Editing an antibody Fv against Gb from Venturia

The target is Gb from Venturia, or possibly one domain of it: MSIQEKYDDAYKNAKNLKGGDQQDQLDFYGWAKVASGADFAEAKRPGGFDFQGKYKYGAWEKVVMAGLSKERAQEEYVKRFEELKNKHGLKA

The starting binder is an antibody Fv: VH: QVQLQQPGTELVKPGASVKLSCKASGYTFTDYYMHWVKQRPGQGLEWIGHIDPENGETNYNEKFKRMATLTVDKSSSTAYMQLSSLTSEDSAVYYCAREKPDLEELDEYWGQGTSVTVSS VL: EIQMTQTTSSLSASLGDRVTISCRASQDLEFFLNWYQQKPDGTVKLLIYYATKLQSGVPSRFSGSGSGTDYSLTISNLEQEDIATYFCQQFYTSPYTFGGGTKLEIK

The two are predicted to dock like this:
């Protein structure tokens, strides 16, 4: 399977993971933003009282600042998805 | 040493207004949001709203929007909540709590609360 | 607005016990949930933020877990000072609602 096909499968099934913590969720968010080709320069800055938005913006920024390519972000996403699937399983 | 100083008690008549104070010290006042929380005996905690002391921007729980007004005085590092048109259901302890909006380490500190009694 | 439910309003346990306090949200919080301790004298402190993160100065016998709509606070090796009421609060979206609280007593 291509990395794009593996990523598409992981992205579709990530909501069915039985486990994972908040850092896994933020990491998935950041990788997915880059993997989808979203432009960080056009990202909306969260409002001062938008706590959820602040965490998500920071997660996206982290991946951008690390310089990950679209393909590399897909690889990181798939790698973490497989680790969590092996550790916790998927919902039926 | 972080302190949020609140008056211990306020006695108010029905229909009146009260302005509760929360005097901050031991930290940079404008770096933290200030939350206000209501607690009636046996009723748990209710979030009223918060204010950004830097710019005065507020966000309210709709339930309290018509009776609560949040303000700050930067020069005295004091947050205020005015409660208007008080009824007996407004008898409660009112807490102020600061919150650092930093994503990596949340830092909250609560005042000891002001007990407001509304009675004729 | 998000409803926060702590179905157990009162819990009795012995010193040294491990207790778990549950909190359920009416929708997925994506871990945006805090736990608070209110002592009998009214003093309120943050224990756990972002579902699992231990606030500085809080004993390691406190831990948070859960995801989605179901979250828990666990206190291991219960001590006398843990007599308090424990509240969850969601920070997913305004208004930032609290659970009804769980009062912990030591028998």
């Amino acid at each position: 399977m291509s990395i794009q096909e593996k990523y598409d499968d992981a992205y579709k099934n990530a909501k069915n993971l039985k486990g994972g913590d908040q850092q896994d969720q933020l990491d998935f968010y950041g990788w997915a933003k880059v993997a989808s080709g979203a432009d960080f320069a056009e990202a909306k800055r969260p409002g001062g009282f938008d706590f959820q938005g602040k965490y998500k913006y920071g997660a996206w920024e982290k991946v951008v600042m690390a310089g990950l390519s679209k393909e590399r972000a897909q690889e990181e996403y798939v790698k973490r998805f497989e680790e969590l699937k092996n550790k916790h399983g998927l919902k039926a | 040493q972080v302190q949020l100083q609140q008056p211990g008690t306020e006695l108010v008549k029905p229909g009146a207004s009260v302005k509760l104070s929360c005097k901050a010290s031991g930290y940079t006042f404008t770096d933290y949001y200030m939350h206000w929380v209501k607690q009636r005996p046996g009723q748990g905690l209710e979030w009223i709203g918060h204010i950004d002391p830097e710019n005065g921007e507020t966000n309210y729980n709709e339930k309290f929007k018509r009776m609560a007004t949040l303000t700050v005085d930067k020069s005295s590092s004091t947050a205020y909540m005015q409660l208007s048109s008080l009824t007996s259901e407004d008898s409660a302890v009112y807490y102020c709590a600061r919150e650092k909006p930093d994503l990596e380490e949340l830092d909250e500190y609560w005042g000891q609360g002001t007990s407001v009694t509304v009675s004729s | 607005e998000i409803q926060m439910t702590q179905t157990t309003s009162s819990l009795s346990a012995s010193l040294g016990d491990r207790v778990t306090i549950s909190c359920r949200a009416s929708q997925d919080l994506e871990f945006f949930l805090n736990w608070y301790q209110q002592k009998p004298d009214g003093t309120v402190k943050l224990l756990i933020y972002y579902a699992t993160k231990l606030q500085s100065g809080v004993p390691s016998r406190f831990s948070g877990s859960g995801s989605g709509t179901d979250y828990s606070l666990t206190i291991s090796n219960l001590e006398q000072e843990d007599i308090a009421t424990y509240f969850c609060q969601q920070f997913y979206t305004s208004p930032y609602t609290f659970g009804g609280g769980t009062k912990l007593e030591i028998k």

The site on the target combines loop residues G20, D21, G48, F49 and D50 with helical residues Q22, Q25, L26, F51, Q52, K54, Y55 and K56. Both antibody chains meet the aromatic rings around F51, and the light chain also covers the more polar patch around Q22. Binder residues are always labeled heavy or light, and numbering runs sequentially along each chain. All structures and binding effects here are computed, and none has been tested by experiment.

Trial 1 combines heavy I51->W with light F31->L. The isoleucine only grazes target F49, while the phenylalanine lies against target D21, Q22 and Q25. The predicted effect is strongly negative, and the starting design remains the reference, the best design so far on which each trial builds. No reliable bound arrangement emerges. Losing the flat ring or crowding heavy CDR-H2 could be responsible.

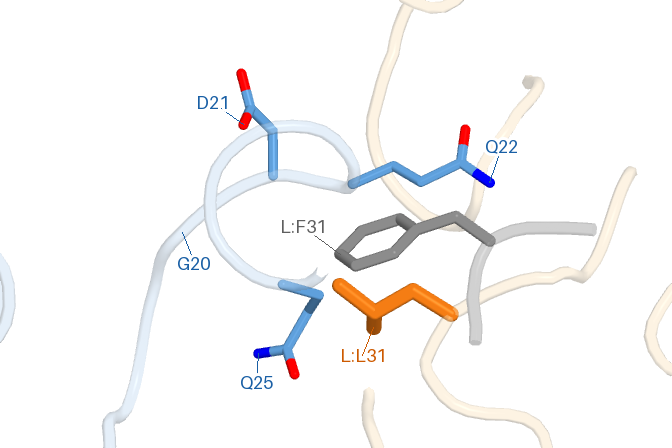
Light F31->L beside target D21, Q22 and Q25, with the old side chain gray, the new one orange and target residues blue. Only one of the repeated predictions is pictured each time, with dashes for its possible hydrogen bonds; the text follows the consensus of the predictions, so the two can differ.

Trial 2 pairs heavy E99->L, at a contact with target F51, with light F31->S, facing target D21, Q22 and Q25. Again the predicted effect is strongly negative, and the edits are dropped. The binder cannot be placed with confidence. Serine may be too small to cover the patch, although the heavy edit could also contribute.

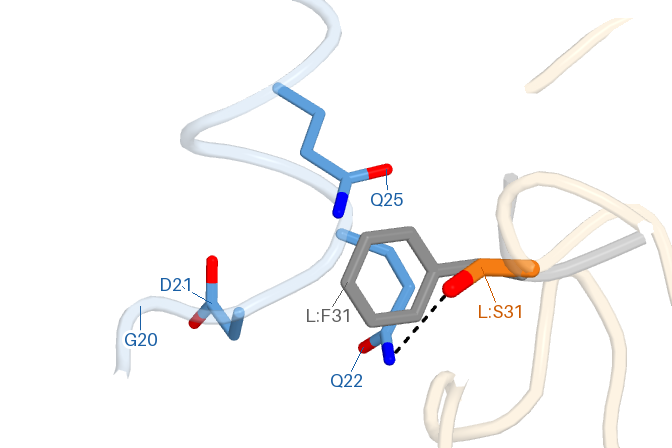
Light F31->S near target D21, Q22 and Q25.

Trial 3 makes a single edit in CDR-H2, heavy H50->W, where histidine touches target F49 and F51. The predicted effect is positive, and this design becomes the reference. Tryptophan rests against target G48 and F49. Nearby, heavy E99 and light F91 gain contact with target F49, and light F32 picks up target F51 as light Y96 loses it. The broader ring probably fits the target loop more snugly.

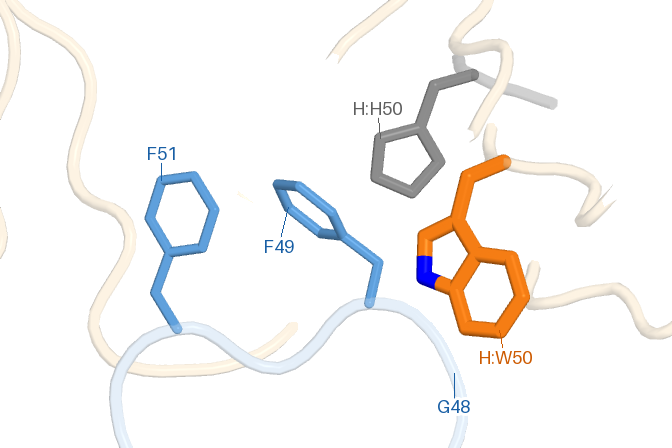
Heavy H50->W with target G48, F49 and F51.

Trial 4 tests light Y50->K in CDR-L2. The tyrosine contacts target Q22, L26 and Y55, and its backbone hydrogen-bonds to that glutamine. With a strongly negative predicted effect, the edit is discarded. The model finds no dependable complex, suggesting that a flexible, charged chain cannot replace the ring against this partly nonpolar surface.

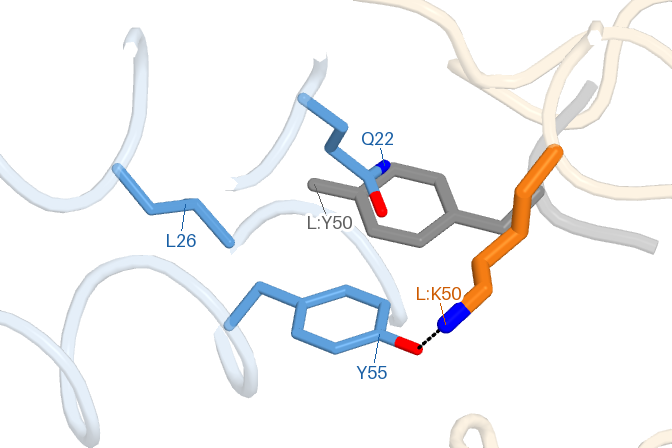
Light Y50->K with target Q22, L26 and Y55.

Trial 5 brings together heavy W50->H, light A51->T and light Q55->K. The tryptophan covers target G48 and F49, the alanine brushes target Q22, and the glutamine has no lasting contact. The predicted effect is negative, so the reference stands. Histidine retains only target F49, which light F91 no longer touches, and neither new light residue engages the target. The smaller ring is the likeliest cause, in keeping with trial 3.

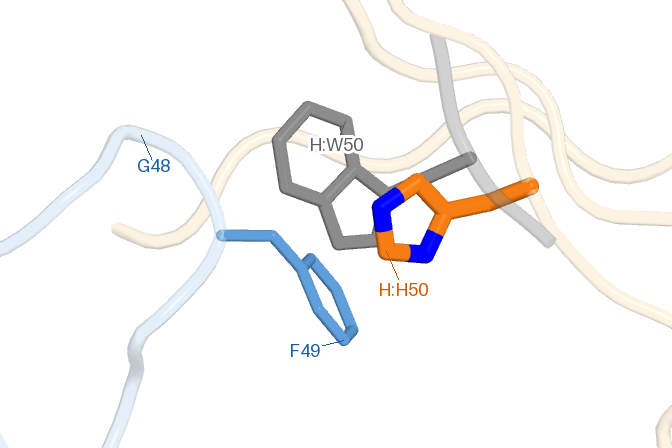
Heavy W50->H beside target G48 and F49.

Trial 6 makes light F32->L in CDR-L1, where the ring meets target F51, Q52 and Y55. The predicted effect is large and negative, and phenylalanine stays. No convincing binding geometry remains. Since leucine is also hydrophobic, the size and flatness of the ring appear to matter.

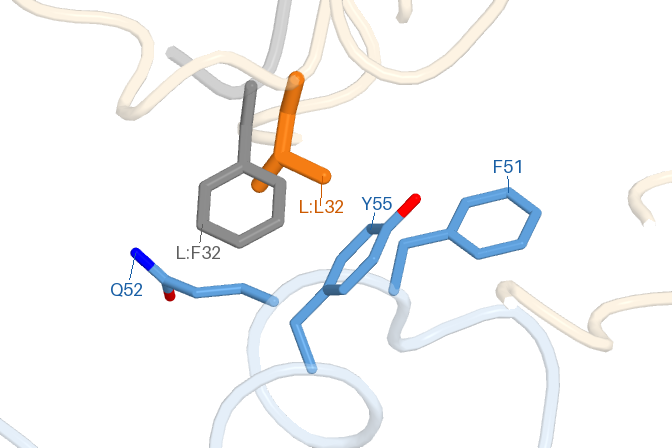
Light F32->L with target F51, Q52 and Y55.

Trial 7 combines heavy W50->H, light F32->W and light F91->G. The old residues touch, respectively, target G48 and F49; F51, Q52 and Y55; and F49 and F51. The set has a strongly negative predicted effect and is dropped. Placement of the binder becomes uncertain. Glycine may leave a cavity and the new tryptophan may crowd its neighbors, but the edits cannot be judged separately.

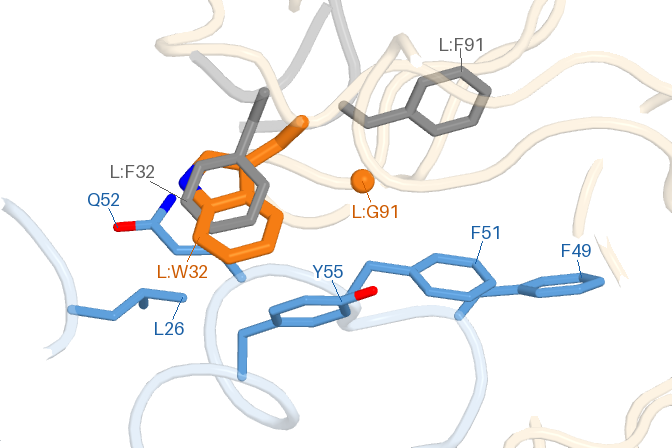
Light F32->W and light F91->G with target F49, F51, Q52 and Y55.

Trial 8 joins heavy E104->R, at a position without steady target contact, to light F91->L in CDR-L3, against target F49 and F51. Here the predicted effect is positive, and both edits enter the reference. Leucine still touches both rings and arginine stays unengaged, while heavy L103 loses its backbone hydrogen bond to target Y55. A smaller hydrophobic residue may fit more easily, though the contacts do not explain the gain.

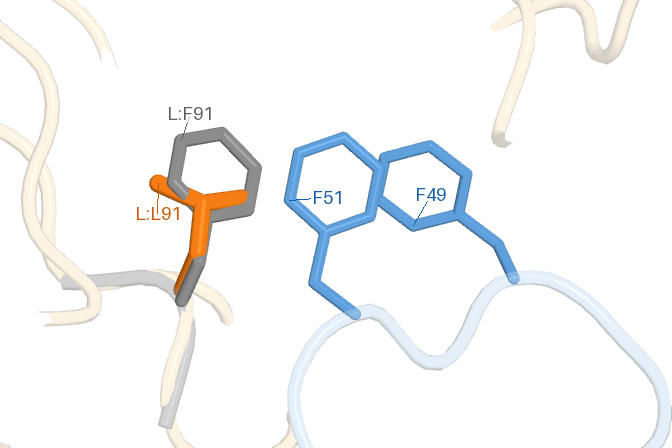
Light F91->L beside target F49 and F51.

Trial 9 makes heavy E99->Q, heavy R104->E and light Q55->K. Of the old residues, only the CDR-H3 glutamate touches the target, at F49. The predicted effect is positive, and all three edits carry forward. Glutamine keeps that contact, and the others make no steady one. A neutral amide may be easier to bury beside a ring than a charged carboxylate, but its contribution is not isolated.

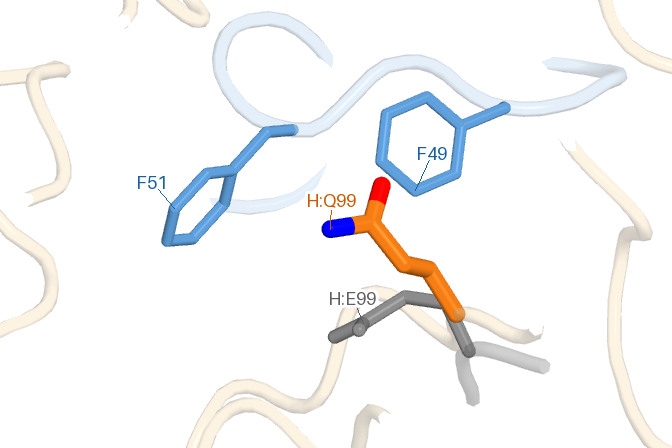
Heavy E99->Q near target F49 and F51.

Trial 10 pairs light F31->H with light Y96->W. The phenylalanine covers target D21, Q22 and Q25, and the tyrosine touches target F49 and hydrogen-bonds to its backbone. A strongly negative predicted effect leaves the reference unchanged. The complex is too uncertain to inspect. Loss of the tyrosine hydroxyl and a smaller, more polar ring at light 31 are both plausible causes.

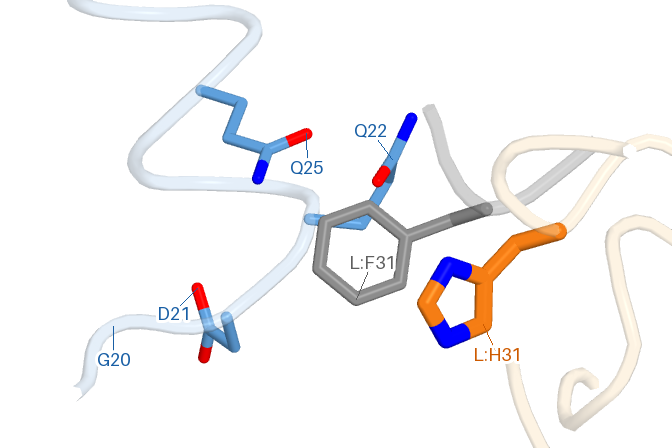
Light F31->H with target D21, Q22 and Q25.

Trial 11 introduces heavy P101->M and heavy E108->D in CDR-H3. Proline contacts target F49, F51 and K54, whereas glutamate has no stable partner on the target. The predicted effect is positive, giving a new reference. Methionine keeps those contacts, adds target D50 and forms a backbone hydrogen bond to target K54; aspartate remains unengaged. Heavy L103 trades target K54 for F51, and light F32 and light Y50 lose target Y55. Methionine's reach and its backbone NH, which proline lacks, may explain the pair's benefit.

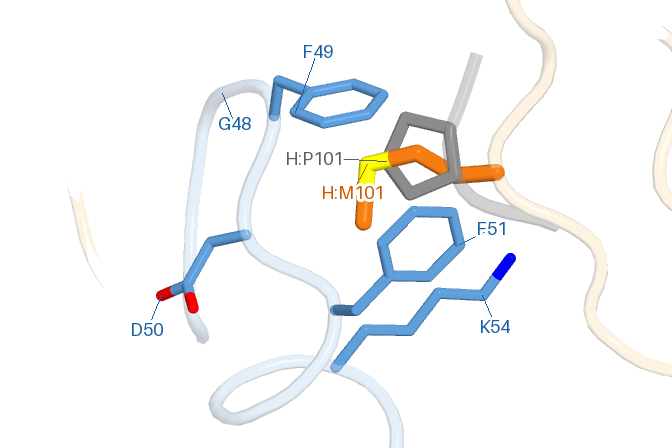
Heavy P101->M with target F49, D50, F51 and K54.

Trial 12 tests heavy Y33->F and heavy D102->E. The CDR-H1 tyrosine lies on target G48 and F49 and hydrogen-bonds to the glycine backbone, while the aspartate skims target F51, K54 and Y55. The predicted effect is about neutral, and the reference is kept. Phenylalanine preserves the packing without the bond, the new glutamate forms a salt bridge with target K54, and heavy E104 hydrogen-bonds to target Y55. The gains and the loss may cancel.

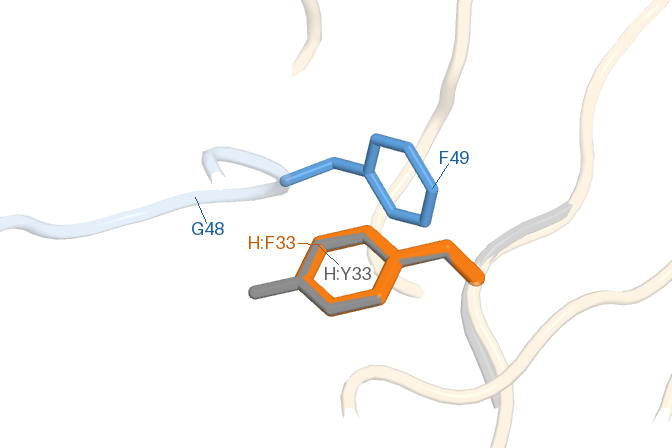
Heavy Y33->F beside target G48 and F49.

Trial 13 combines heavy E104->P, at a faint contact with target Y55, and light L91->F, against target F49 and F51. The predicted effect is strongly negative, and neither is retained. Both positions keep their contacts and the light chain gains some, but heavy L103 loses target F51 and the backbone bond to target Y55 that it has regained in the reference. Proline may distort CDR-H3, or the larger ring may displace it.

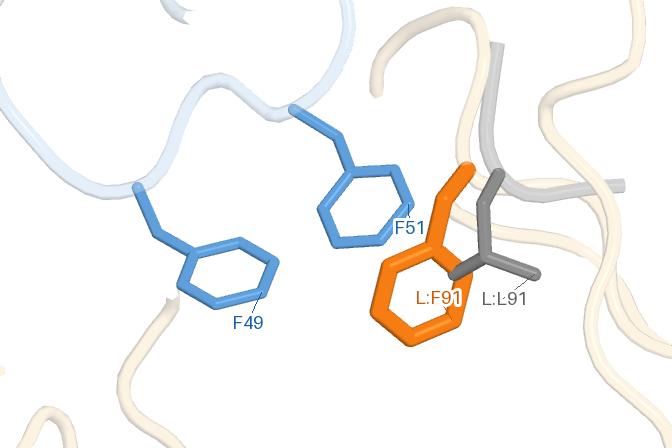
Light L91->F with target F49 and F51.

Trial 14 makes heavy W50->H, heavy M101->R and light T52->S. Tryptophan covers target G48 and F49, methionine spans target F49, D50, F51 and K54, and threonine hydrogen-bonds to target Q22. The reference holds, as the predicted effect is strongly negative. Serine and arginine preserve the hydrogen bonds, but methionine's packing disappears and histidine misses target G48. Poorer coverage of the loop probably matters, as may a positive charge near target K54.

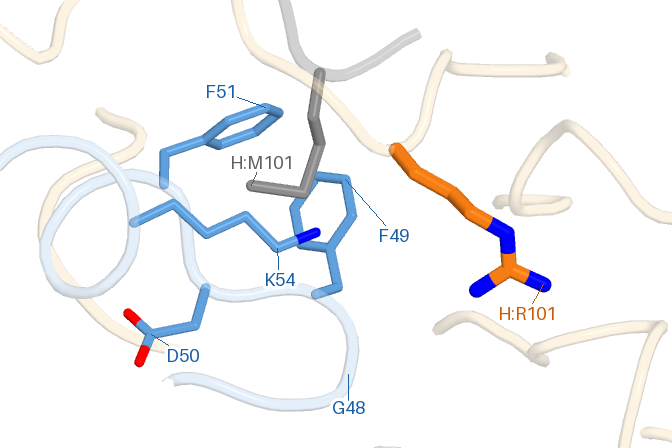
Heavy M101->R near target F49, D50, F51 and K54.

Trial 15 introduces heavy Y33->P, heavy Q99->F and heavy L103->A. Tyrosine engages target G48 and F49, glutamine touches target F49, and leucine meets target F51 and Y55. The predicted effect is negative, and the edits are set aside. Proline and phenylalanine keep the packing, but the bond to target G48 is gone and alanine makes no steady contact. Heavy M101 also loses target F49, D50 and its bond to K54. New contacts with target Y55 apparently fail to compensate.

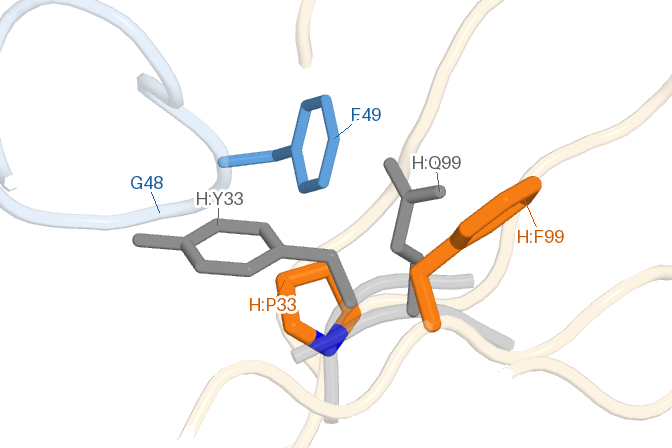
Heavy Y33->P and heavy Q99->F with target G48 and F49, the old binder superimposed on the new pose.

Trial 16 combines heavy W50->H, heavy M101->V and heavy L103->I. Together the old residues cover target G48 through F51, K54 and Y55. A large negative predicted effect rules the set out. Histidine misses target G48, valine lacks the target D50 contact and K54 bond, and isoleucine only skims the surface. Heavy Y33 also loses its hydrogen bond. Side chains branched close to the backbone may suit this CDR-H3 poorly, although losing tryptophan probably contributes.

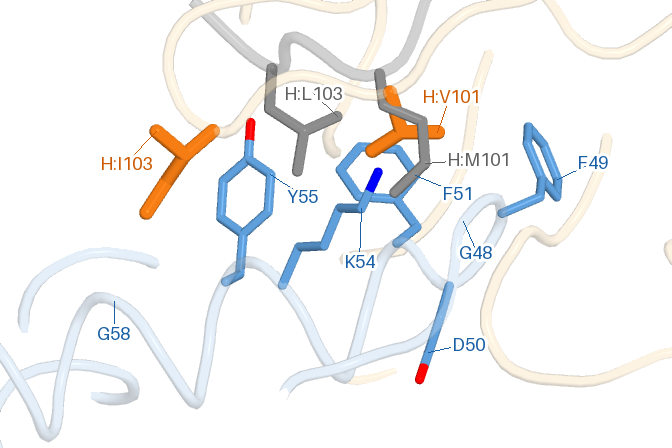
Heavy M101->V and heavy L103->I with target F49, F51, K54 and Y55.

Trial 17 makes heavy W50->L, heavy D102->L and light F32->T. Tryptophan lies on target G48 and F49, aspartate grazes target F51, K54 and Y55, and phenylalanine contacts target F51 and Q52. The predicted effect is strongly negative, and the edits are dropped. The binder shifts: heavy L50 touches target F49 and F51, heavy L102 is unengaged, and light T32 keeps only target Q52. Heavy H35, Q99 and M101 all lose target F49, suggesting that the removed rings help seat the binder.

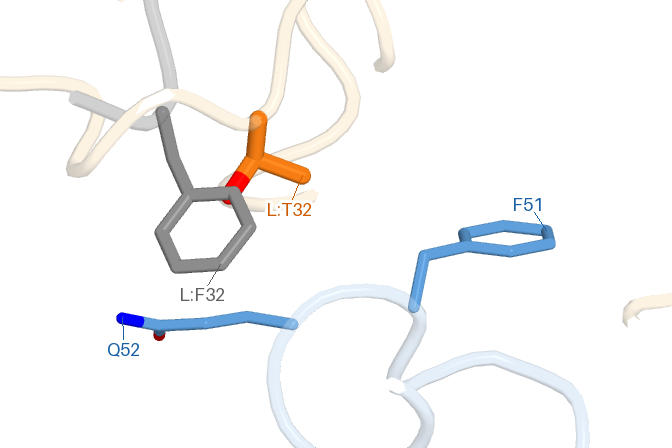
Light F32->T beside target F51 and Q52.

The best design is the reference from trial 11, predicted to bind far better than the start. It differs by heavy H50->W, E99->Q, P101->M and E108->D, and by light Q55->K and F91->L.

Its sequence is: VH: QVQLQQPGTELVKPGASVKLSCKASGYTFTDYYMHWVKQRPGQGLEWIGWIDPENGETNYNEKFKRMATLTVDKSSSTAYMQLSSLTSEDSAVYYCARQKMDLEELDDYWGQGTSVTVSS VL: EIQMTQTTSSLSASLGDRVTISCRASQDLEFFLNWYQQKPDGTVKLLIYYATKLKSGVPSRFSGSGSGTDYSLTISNLEQEDIATYFCQQLYTSPYTFGGGTKLEIK

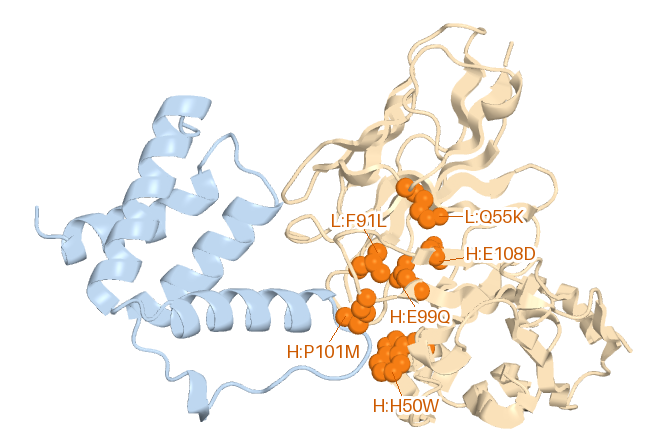
The final complex, with the target pale blue, the binder pale orange and side chains that differ from the start as orange spheres.

The predictions favor a close, largely uncharged enclosure around target F49 and F51. Tryptophan at heavy 50 has the most direct support. Methionine at heavy 101, glutamine at heavy 99 and leucine at light 91 are favored in combination with other edits. Leucine at heavy 103 extends the packing to target Y55, and tyrosines at heavy 33 and light 96 hydrogen-bond to the target loop's backbone.

Toward target Q22 and Q52, the predictions favor keeping the rings of light F32 and light Y50, and probably light F31, which is never edited alone. Light E30, T52 and Y92 supply polar contacts. The changes to avoid are shrinking those rings or the one at heavy 50, putting lysine at light 50 and, less certainly, placing charge at heavy 101, short or beta-branched residues at heavy 101 and 103, or proline at heavy 104.